Fitting a minibinder to the surface of a truncated hemoglobin

The target is a group I truncated hemoglobin from Actinomycetes, a member of a family of small, helical heme proteins. The site is a largely helical surface, where acidic residues such as D79, D91, E94, D104 and D108 surround the nonpolar A86, L90 and L107.

Target sequence: MNTRTMLLELGGPEGVAATVDELYRRLLHDPEIAPYFVGVDVAAIRIHMTDFLVAVVDGPDHYAGRDLASAHGRLHITDAAFDATASHLLDTLEDRAVRPDLLDAVLDRIAPLRASIVTAR

Starting binder, 89 residues: MSIKEQIRVLLEERKAKIDEKEALIEEKWGELSDEDREYFENQYGRLVDKFEALRDDDEGDLNNVRFLSEQLIKSLKRVLKDVDKAAAR

This is the structural model for those sequences.
């Protein structure tokens, strides 16, 4: 059963979709983060968030901030926005009863992304 | 104040709060089954070890340490809550 993934423990495709919907809602209601969504295509955002979630919880592709870095030369993502986004993700997963060891693994994968994503001086 | 001093002060303050919470439920650990006590002691100890490792990170930056310590404290509090709940069973 080495094809089983943490994504199955999240609830498969439906669990991933529900997690992305809730994360998106939380991000839009956070004034620290919401301005980054102005003028961005909703479908594109949901794809990026799904790819990010899959990469973080041990999906088939590792999301290393590549799309954010390559597309965001003009975005000035701050440490505060990074921290708030990461906290919303972890809170969303916890509220979905994700196991403590999975939350710990997610934290370990998120922390290094700061260097790739934060560009504000 | 140096970045290392700011990190040390932050970590000491956060750990002290979690130690206070643990002390409030100290007897609950003794009320657990042997299996539950082993499980929760392992989880709690691992998280404490990760928290203490933040002190030894010579390359840590304050924003990263603040974020990591906040998340580790949330996890430690959750383990303590689960101990309290399991003991009440």
């Amino acid at each position: 059963m080495n094809t089983r993934t943490m994504l199955l423990e999240l609830g498969g495709p439906e669990g991933v979709a529900a997690t992305v919907d809730e994360l998106y809602r939380r991000l839009l209601h956070d004034p620290e983060i919401a301005p980054y969504f102005v003028g961005v295509d909703v479908a594109a955002i949901r794809i990026h968030m799904t790819d990010f979630l899959v990469a973080v919880v041990d999906g088939p592709d590792h999301y290393a901030g590549r799309d954010l870095a390559s597309a965001h030369g003009r975005l000035h993502i701050t440490d505060a926005a990074f921290d708030a986004t990461a906290s919303h993700l972890l809170d969303t997963l916890e509220d979905r009863a994700v196991r403590p060891d999975l939350l710990d693994a997610v934290l370990d994968r998120i922390a290094p992304l700061r260097a790739s994503i934060v560009t504000a001086r | 104040m140096s970045i290392k001093e700011q990190i040390r002060v932050l970590l000491e303050e956060r750990k002290a709060k979690i130690d206070e919470k643990e002390a409030l439920i100290e007897e609950k650990w003794g009320e657990l089954s042997d299996e539950d006590r082993e499980y929760f002691e392992n989880q709690y100890g691992r998280l404490v070890d990760k928290f203490e490792a933040l002190r030894d990170d010579d390359e840590g930056d304050l924003n990263n340490v603040r974020f990591l310590s906040e998340q580790l404290i949330k996890s430690l509090k959750r383990v303590l809550k689960d101990v309290d709940k399991a003991a009440a069973r």

The binder meets this surface mainly with its third helix, assisted by the second. All structures and binding effects here are computed, not measured. Each trial makes one or more swaps in the template, the best design so far, and is compared with it. Swaps are always in the binder.

The first trial is F67->V. The binder's F67 packs against target D83, A86 and L107. The predicted binding call is a loss, and the variant has no reliable pose. Valine is probably too short to cover the surface that the ring spans.

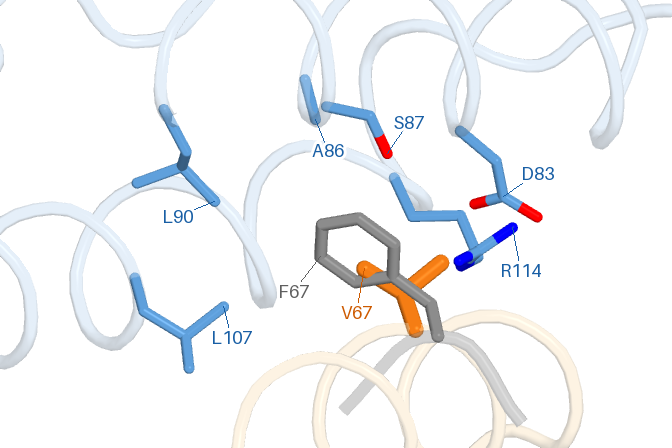
F67->V, overlaid on the template's pose near target D83, A86 and L107, with the old side chain gray, the new one orange and target residues blue. Each close-up shows one of several predicted models, with close polar atoms joined by dashes; the text follows the consensus of the predictions, so the two can differ.

K50->F replaces a second-helix lysine that forms salt bridges with target D104 and D108. Modelled against the target, the variant loses affinity and cannot be placed with confidence. A phenyl ring offers these carboxylates no countercharge, which is the likely cost.

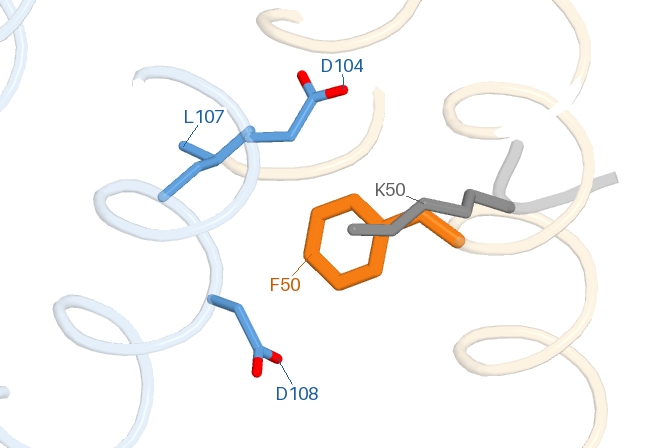
K50->F beside target D104, L107 and D108.

Q71->D changes a glutamine that hydrogen-bonds to target S87 and rests on L90 and L107. Computed binding is weaker, with no dependable pose. Aspartate has less reach and would presumably put a charge against the leucines.

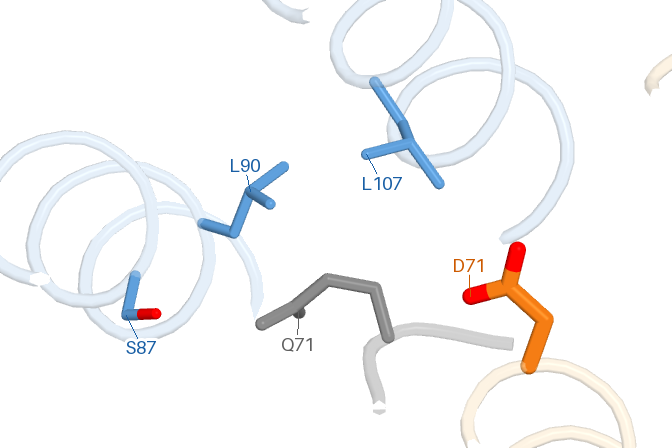
Q71->D on the template's pose, with target S87, L90 and L107.

D61->Y/L72->M alters a loop residue that grazes target R114 and a third-helix residue that grazes L107. Predicted affinity holds about steady, and the template stays. Neither new side chain makes a lasting contact. The binder's Y39, Q43 and R46 pick up contacts with target E94, P100 and D101, to no evident net benefit.

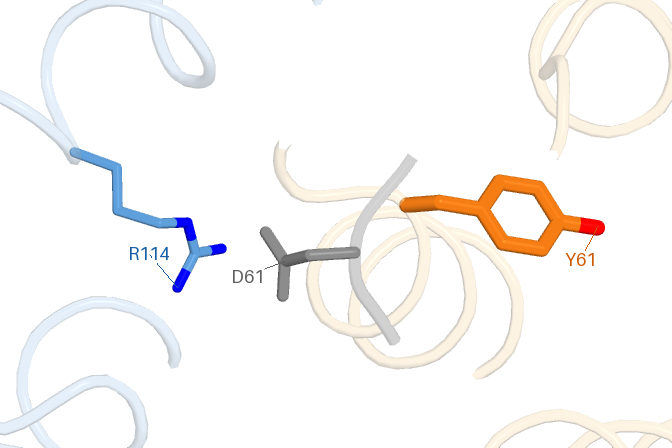
D61->Y near target R114.

N64->Q lengthens a third-helix amide that only brushes target A111 and R114. The predicted call is a large gain, and the variant becomes the template. Q64 packs on both residues and hydrogen-bonds to R114 and the backbone of A111. The extra methylene apparently brings the amide within reach of its partners. Elsewhere, the binder's R78 now touches target P100, and its D61 lies near the like-charged target D79.

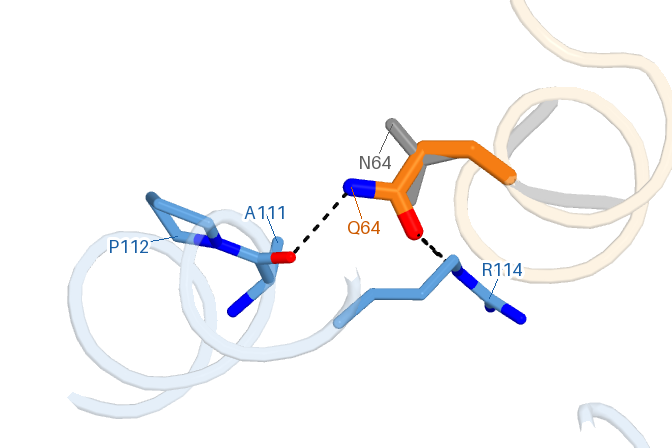
N64->Q with target A111, P112 and R114.

K50->E reverses the charge that pairs with target D104 and D108. The variant shows a large loss in modelled affinity and has no convincing pose. Repulsion between carboxylates is the probable cause. Together with the phenylalanine result, this suggests that the position needs a positive charge.

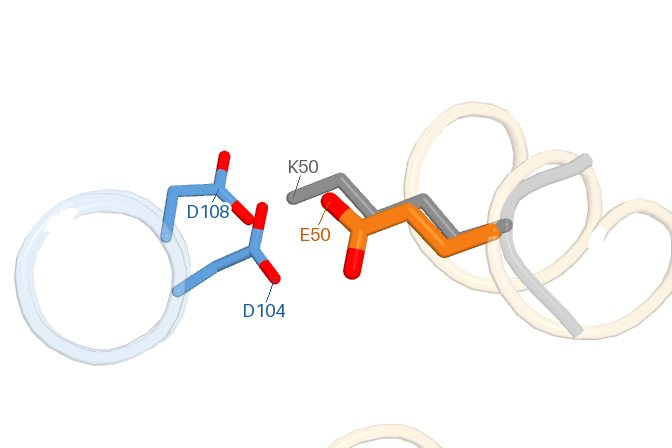
K50->E on the template's pose, with target D104 and D108.

F67->E puts an acid in place of the ring lying on target D83, A86 and L107. Computed binding is much weaker, and the placement is uncertain. Like valine, glutamate lacks a broad nonpolar face, and it would also bring negative charge close to target D83.

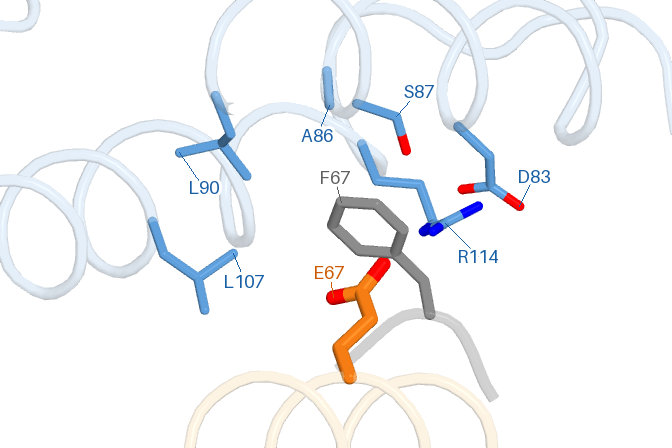
F67->E on the template's pose, with target D83, A86 and L107.

L47->D/Q71->T changes a second-helix leucine at the edge of target D104 and the glutamine over S87, L90 and L107. Expected affinity goes down sharply, and no reliable pose emerges. D47 may repel target D104, while threonine, like aspartate before it, may be too short at position 71. Their shares cannot be separated.

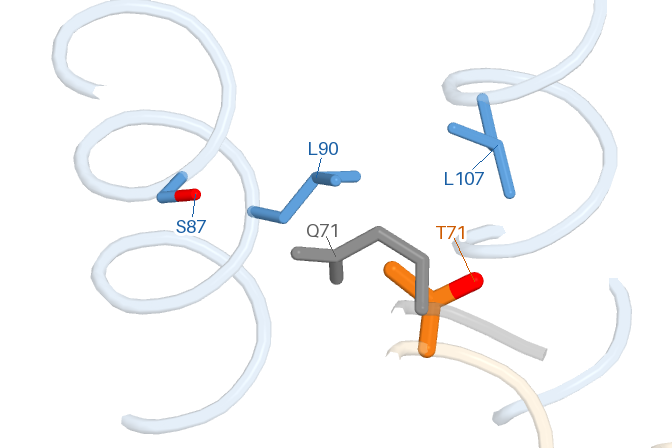
Q71->T on the template's pose, with target S87, L90 and L107.

V9->E falls in the first helix, at a residue with no regular target contact. The predicted call is essentially no change, and the swap is not kept. E9 also stays clear of the target, which probably explains why the added acid is tolerated.

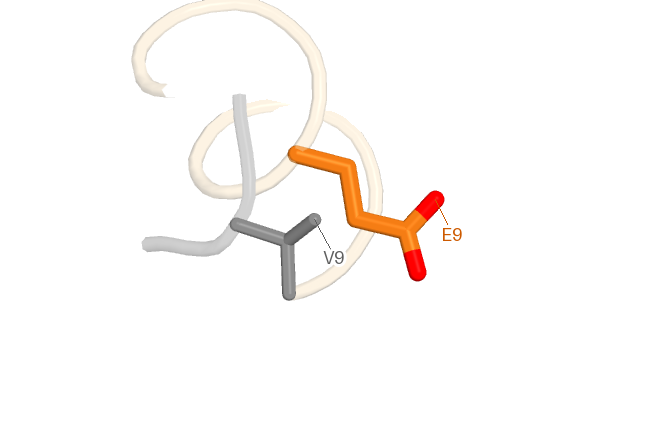
V9->E, with no target residue close enough to draw.

Q64->F replaces the amide that hydrogen-bonds to target R114 and the backbone of A111. Modelled against the target, the variant suffers a large loss in affinity and has no trustworthy pose. The ring cannot make those bonds and may crowd the site. With asparagine also inferior, the position seems to need both reach and polarity.

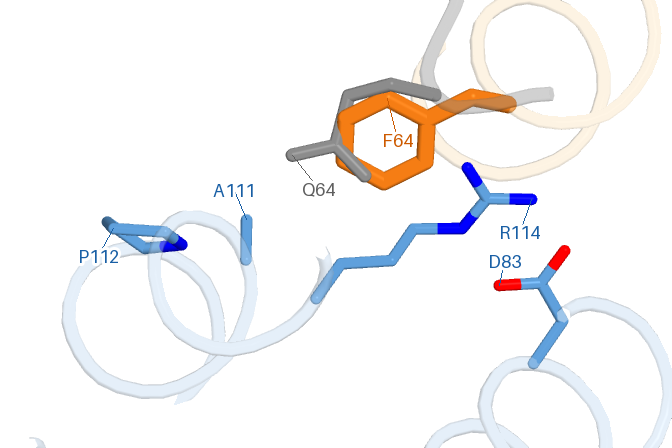
Q64->F with target D83, A111, P112 and R114.

Q43->L/N63->H changes two amides. The binder's Q43 hydrogen-bonds to the backbone of target P100 and packs on D101, while its N63 hydrogen-bonds to and packs on target D79. Computed binding is much tighter, and both swaps enter the template. L43 packs on target P100 and D101, and H63 rests on D79, neither keeping its hydrogen bond. The binder's L68 gains contact with target A111, while its K50 loses packing on D104 but keeps the salt bridges. Leucine plausibly suits the nonpolar proline ring, though this trial cannot divide the credit.

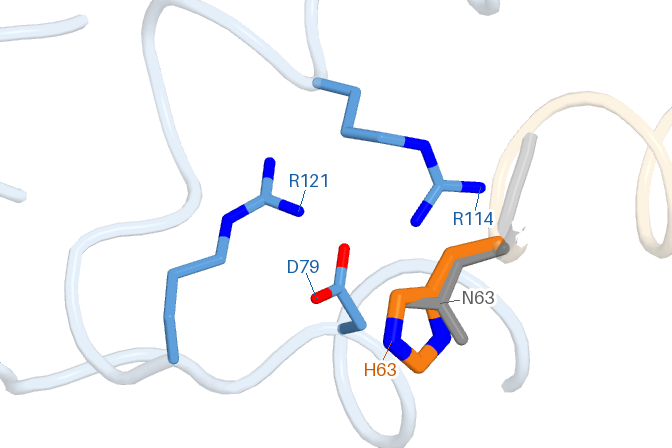
N63->H with target D79, R114 and R121.

L43->W enlarges the side chain lying on target P100 and D101. Predicted affinity goes down. W43 still packs on P100 and hydrogen-bonds to target D104, as the binder's S75 now does too. However, the binder's K50 loses its salt bridge to D104, and its Y39 no longer packs on target D101. The bulky indole seems to disturb contacts worth more than those it adds.

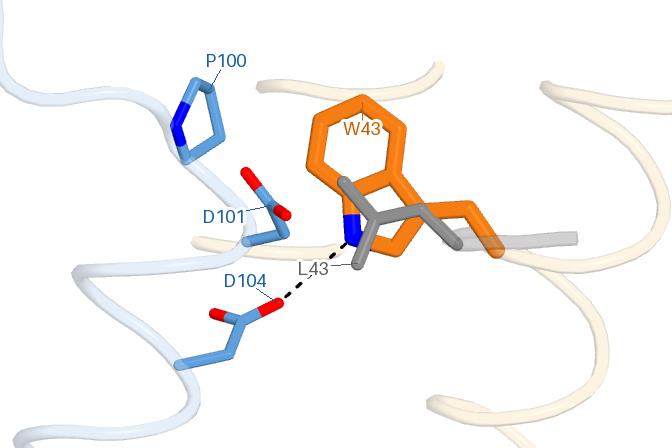
L43->W with target P100, D101 and D104.

Y44->H/H63->N alters a second-helix tyrosine with no lasting target contact and the histidine on target D79. The predicted call is a large loss. N63 recovers its hydrogen bond to D79, and H44 makes no steady contact. Elsewhere, the binder's L47 loses its packing on target D104, its Q64 its packing on A111, and its D61 a salt bridge to R121. These scattered losses suggest a shift in how the binder sits.

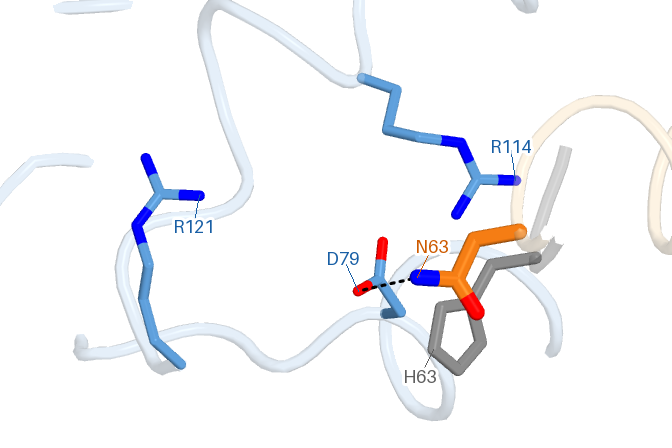
H63->N with target D79, R114 and R121.

Y44->H/R46->F changes two second-helix residues, neither in steady contact with the target. The variant shows a large loss in modelled affinity and cannot be confidently placed. Direct contacts do not explain this. Y44 may support the binder's own fold, or R46 may help offset the target's negative charge.

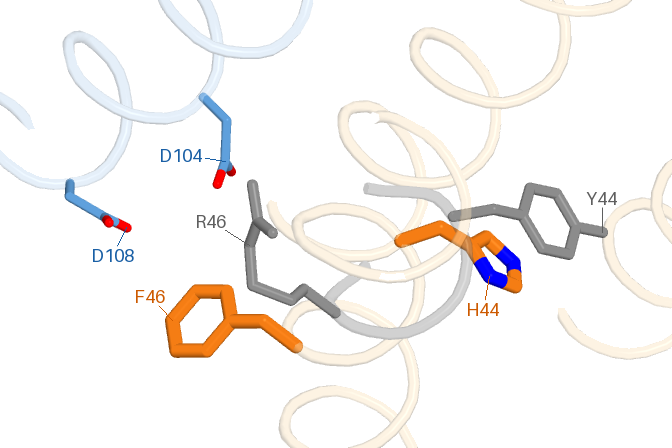
Y44->H/R46->F on the template's pose, with target D104 and D108.

F40->N/H63->N pairs a second-helix residue that has no regular target contact with the histidine on target D79. Computed binding is about the same, and the template stands. N40 makes no steady contact, and N63 again hydrogen-bonds to D79. Since asparagine is tolerated here, Y44->H is the likelier cause of the loss with Y44->H/H63->N, and L43 the likelier source of the gain with Q43->L/N63->H. Neither swap is tested alone.

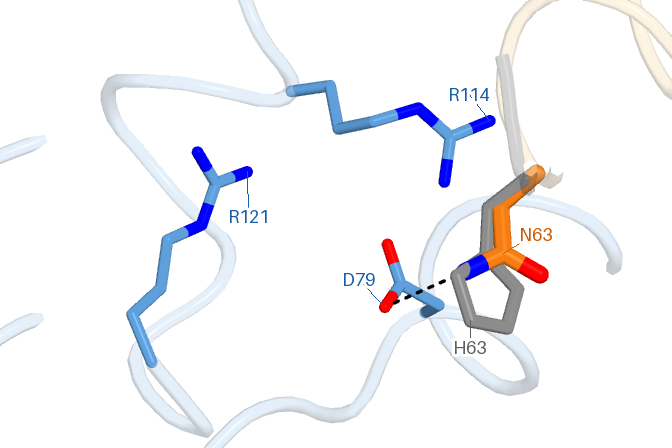
H63->N beside target D79, R114 and R121.

L72->M/R78->N changes a leucine that skims target D104 and an arginine that packs on E94 and P100 and forms a salt bridge with E94. Expected affinity goes down. M72 only grazes target L107, and N78 keeps just a hydrogen bond to E94. A new salt bridge from the binder's R46 to target D104 does not compensate. Because L72->M appeared earlier in a neutral pair, losing the arginine's charge and reach is the more probable cause.

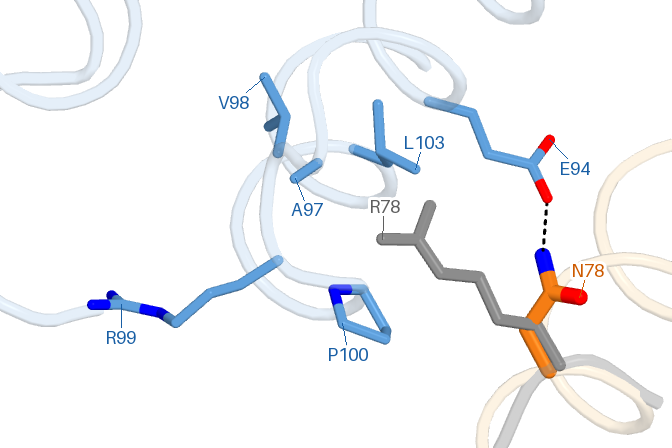
R78->N with target E94, P100 and L103.

H63->W/L68->Y enlarges the residue on target D79 and the leucine on target L107 and A111. The predicted call is a large loss, with no dependable pose. Either ring could hold the third helix away from the target.

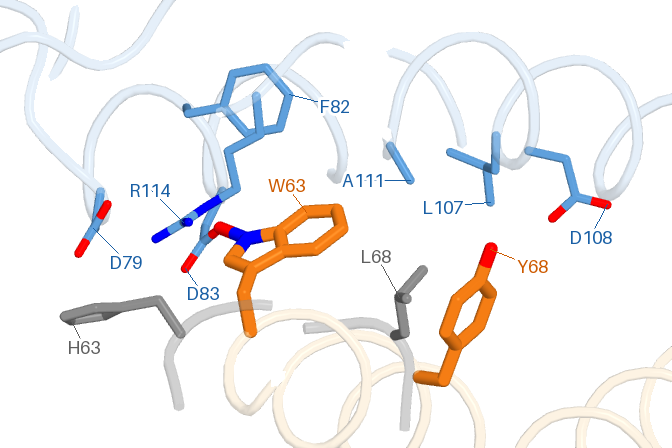
H63->W/L68->Y with target D79, D83, L107 and A111.

D61->E/D82->G alters the loop aspartate that pairs with target R121 near D79, and a third-helix aspartate that skims target P100. Modelled against the target, the variant loses much affinity and has no clear pose. The contacts offer little explanation. Glycine may loosen the helix, or the longer acid may fit poorly between target R121 and D79.

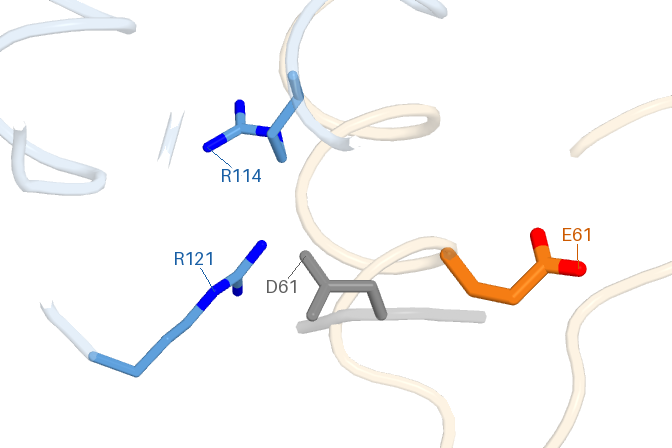
D61->E on the template's pose, with target R114 and R121.

F67->W/L68->F enlarges neighbors that share target L107, with the binder's F67 also covering D83 and A86, and its L68 touching A111. Computed binding is much weaker, and the pose is unresolved. Both swaps preserve nonpolar character, so crowding is the likely fault, though neither can be singled out.

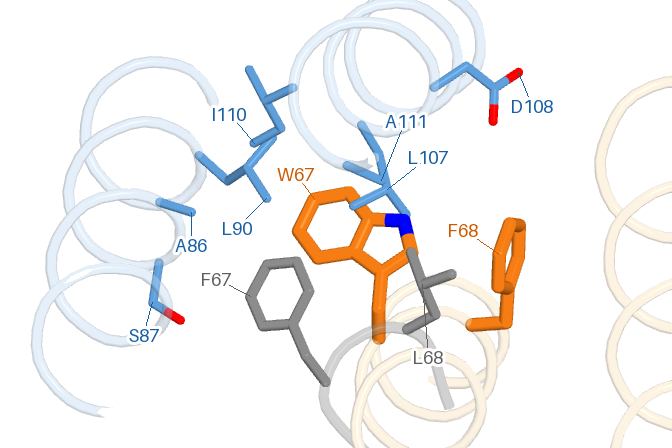
F67->W/L68->F on the template's pose, with target A86, L90, L107 and A111.

The best design carries Q43->L/N63->H/N64->Q. It is predicted to bind far better than the starting binder, with a confidently modelled interface.

Final binder: MSIKEQIRVLLEERKAKIDEKEALIEEKWGELSDEDREYFENLYGRLVDKFEALRDDDEGDLHQVRFLSEQLIKSLKRVLKDVDKAAAR

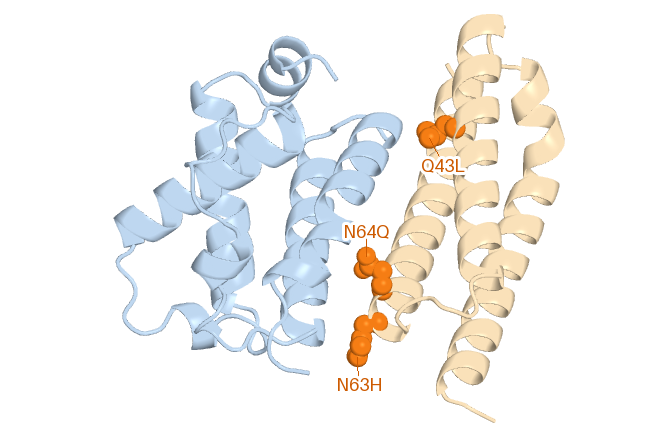
The final complex, with the target pale blue, the binder pale orange and the side chains that differ from the start as orange spheres.

Against this target, the predictions favor a closely fitted nonpolar center, with the binder's F67 and L68 over target A86, L107 and A111. Beside it they favor long, neutral amides, Q71 reaching target S87 and Q64 reaching R114 and the backbone of A111. The acidic rim calls for long, positive side chains: K50 for target D104 and D108, probably R78 for E94, and K74, which is never varied, for D91. A medium-sized nonpolar residue at binder position 43 suits target P100, while position 63 appears to accept histidine or asparagine against target D79.

The predictions disfavor acids at binder positions 50, 67 and 71, shorter side chains at 64, 67 and 71, and aromatic rings at 50 and 64. Tryptophan at 43 also fares poorly, as do paired enlargements that include 68. Y44 is probably best kept, even though it makes no steady contact with the target.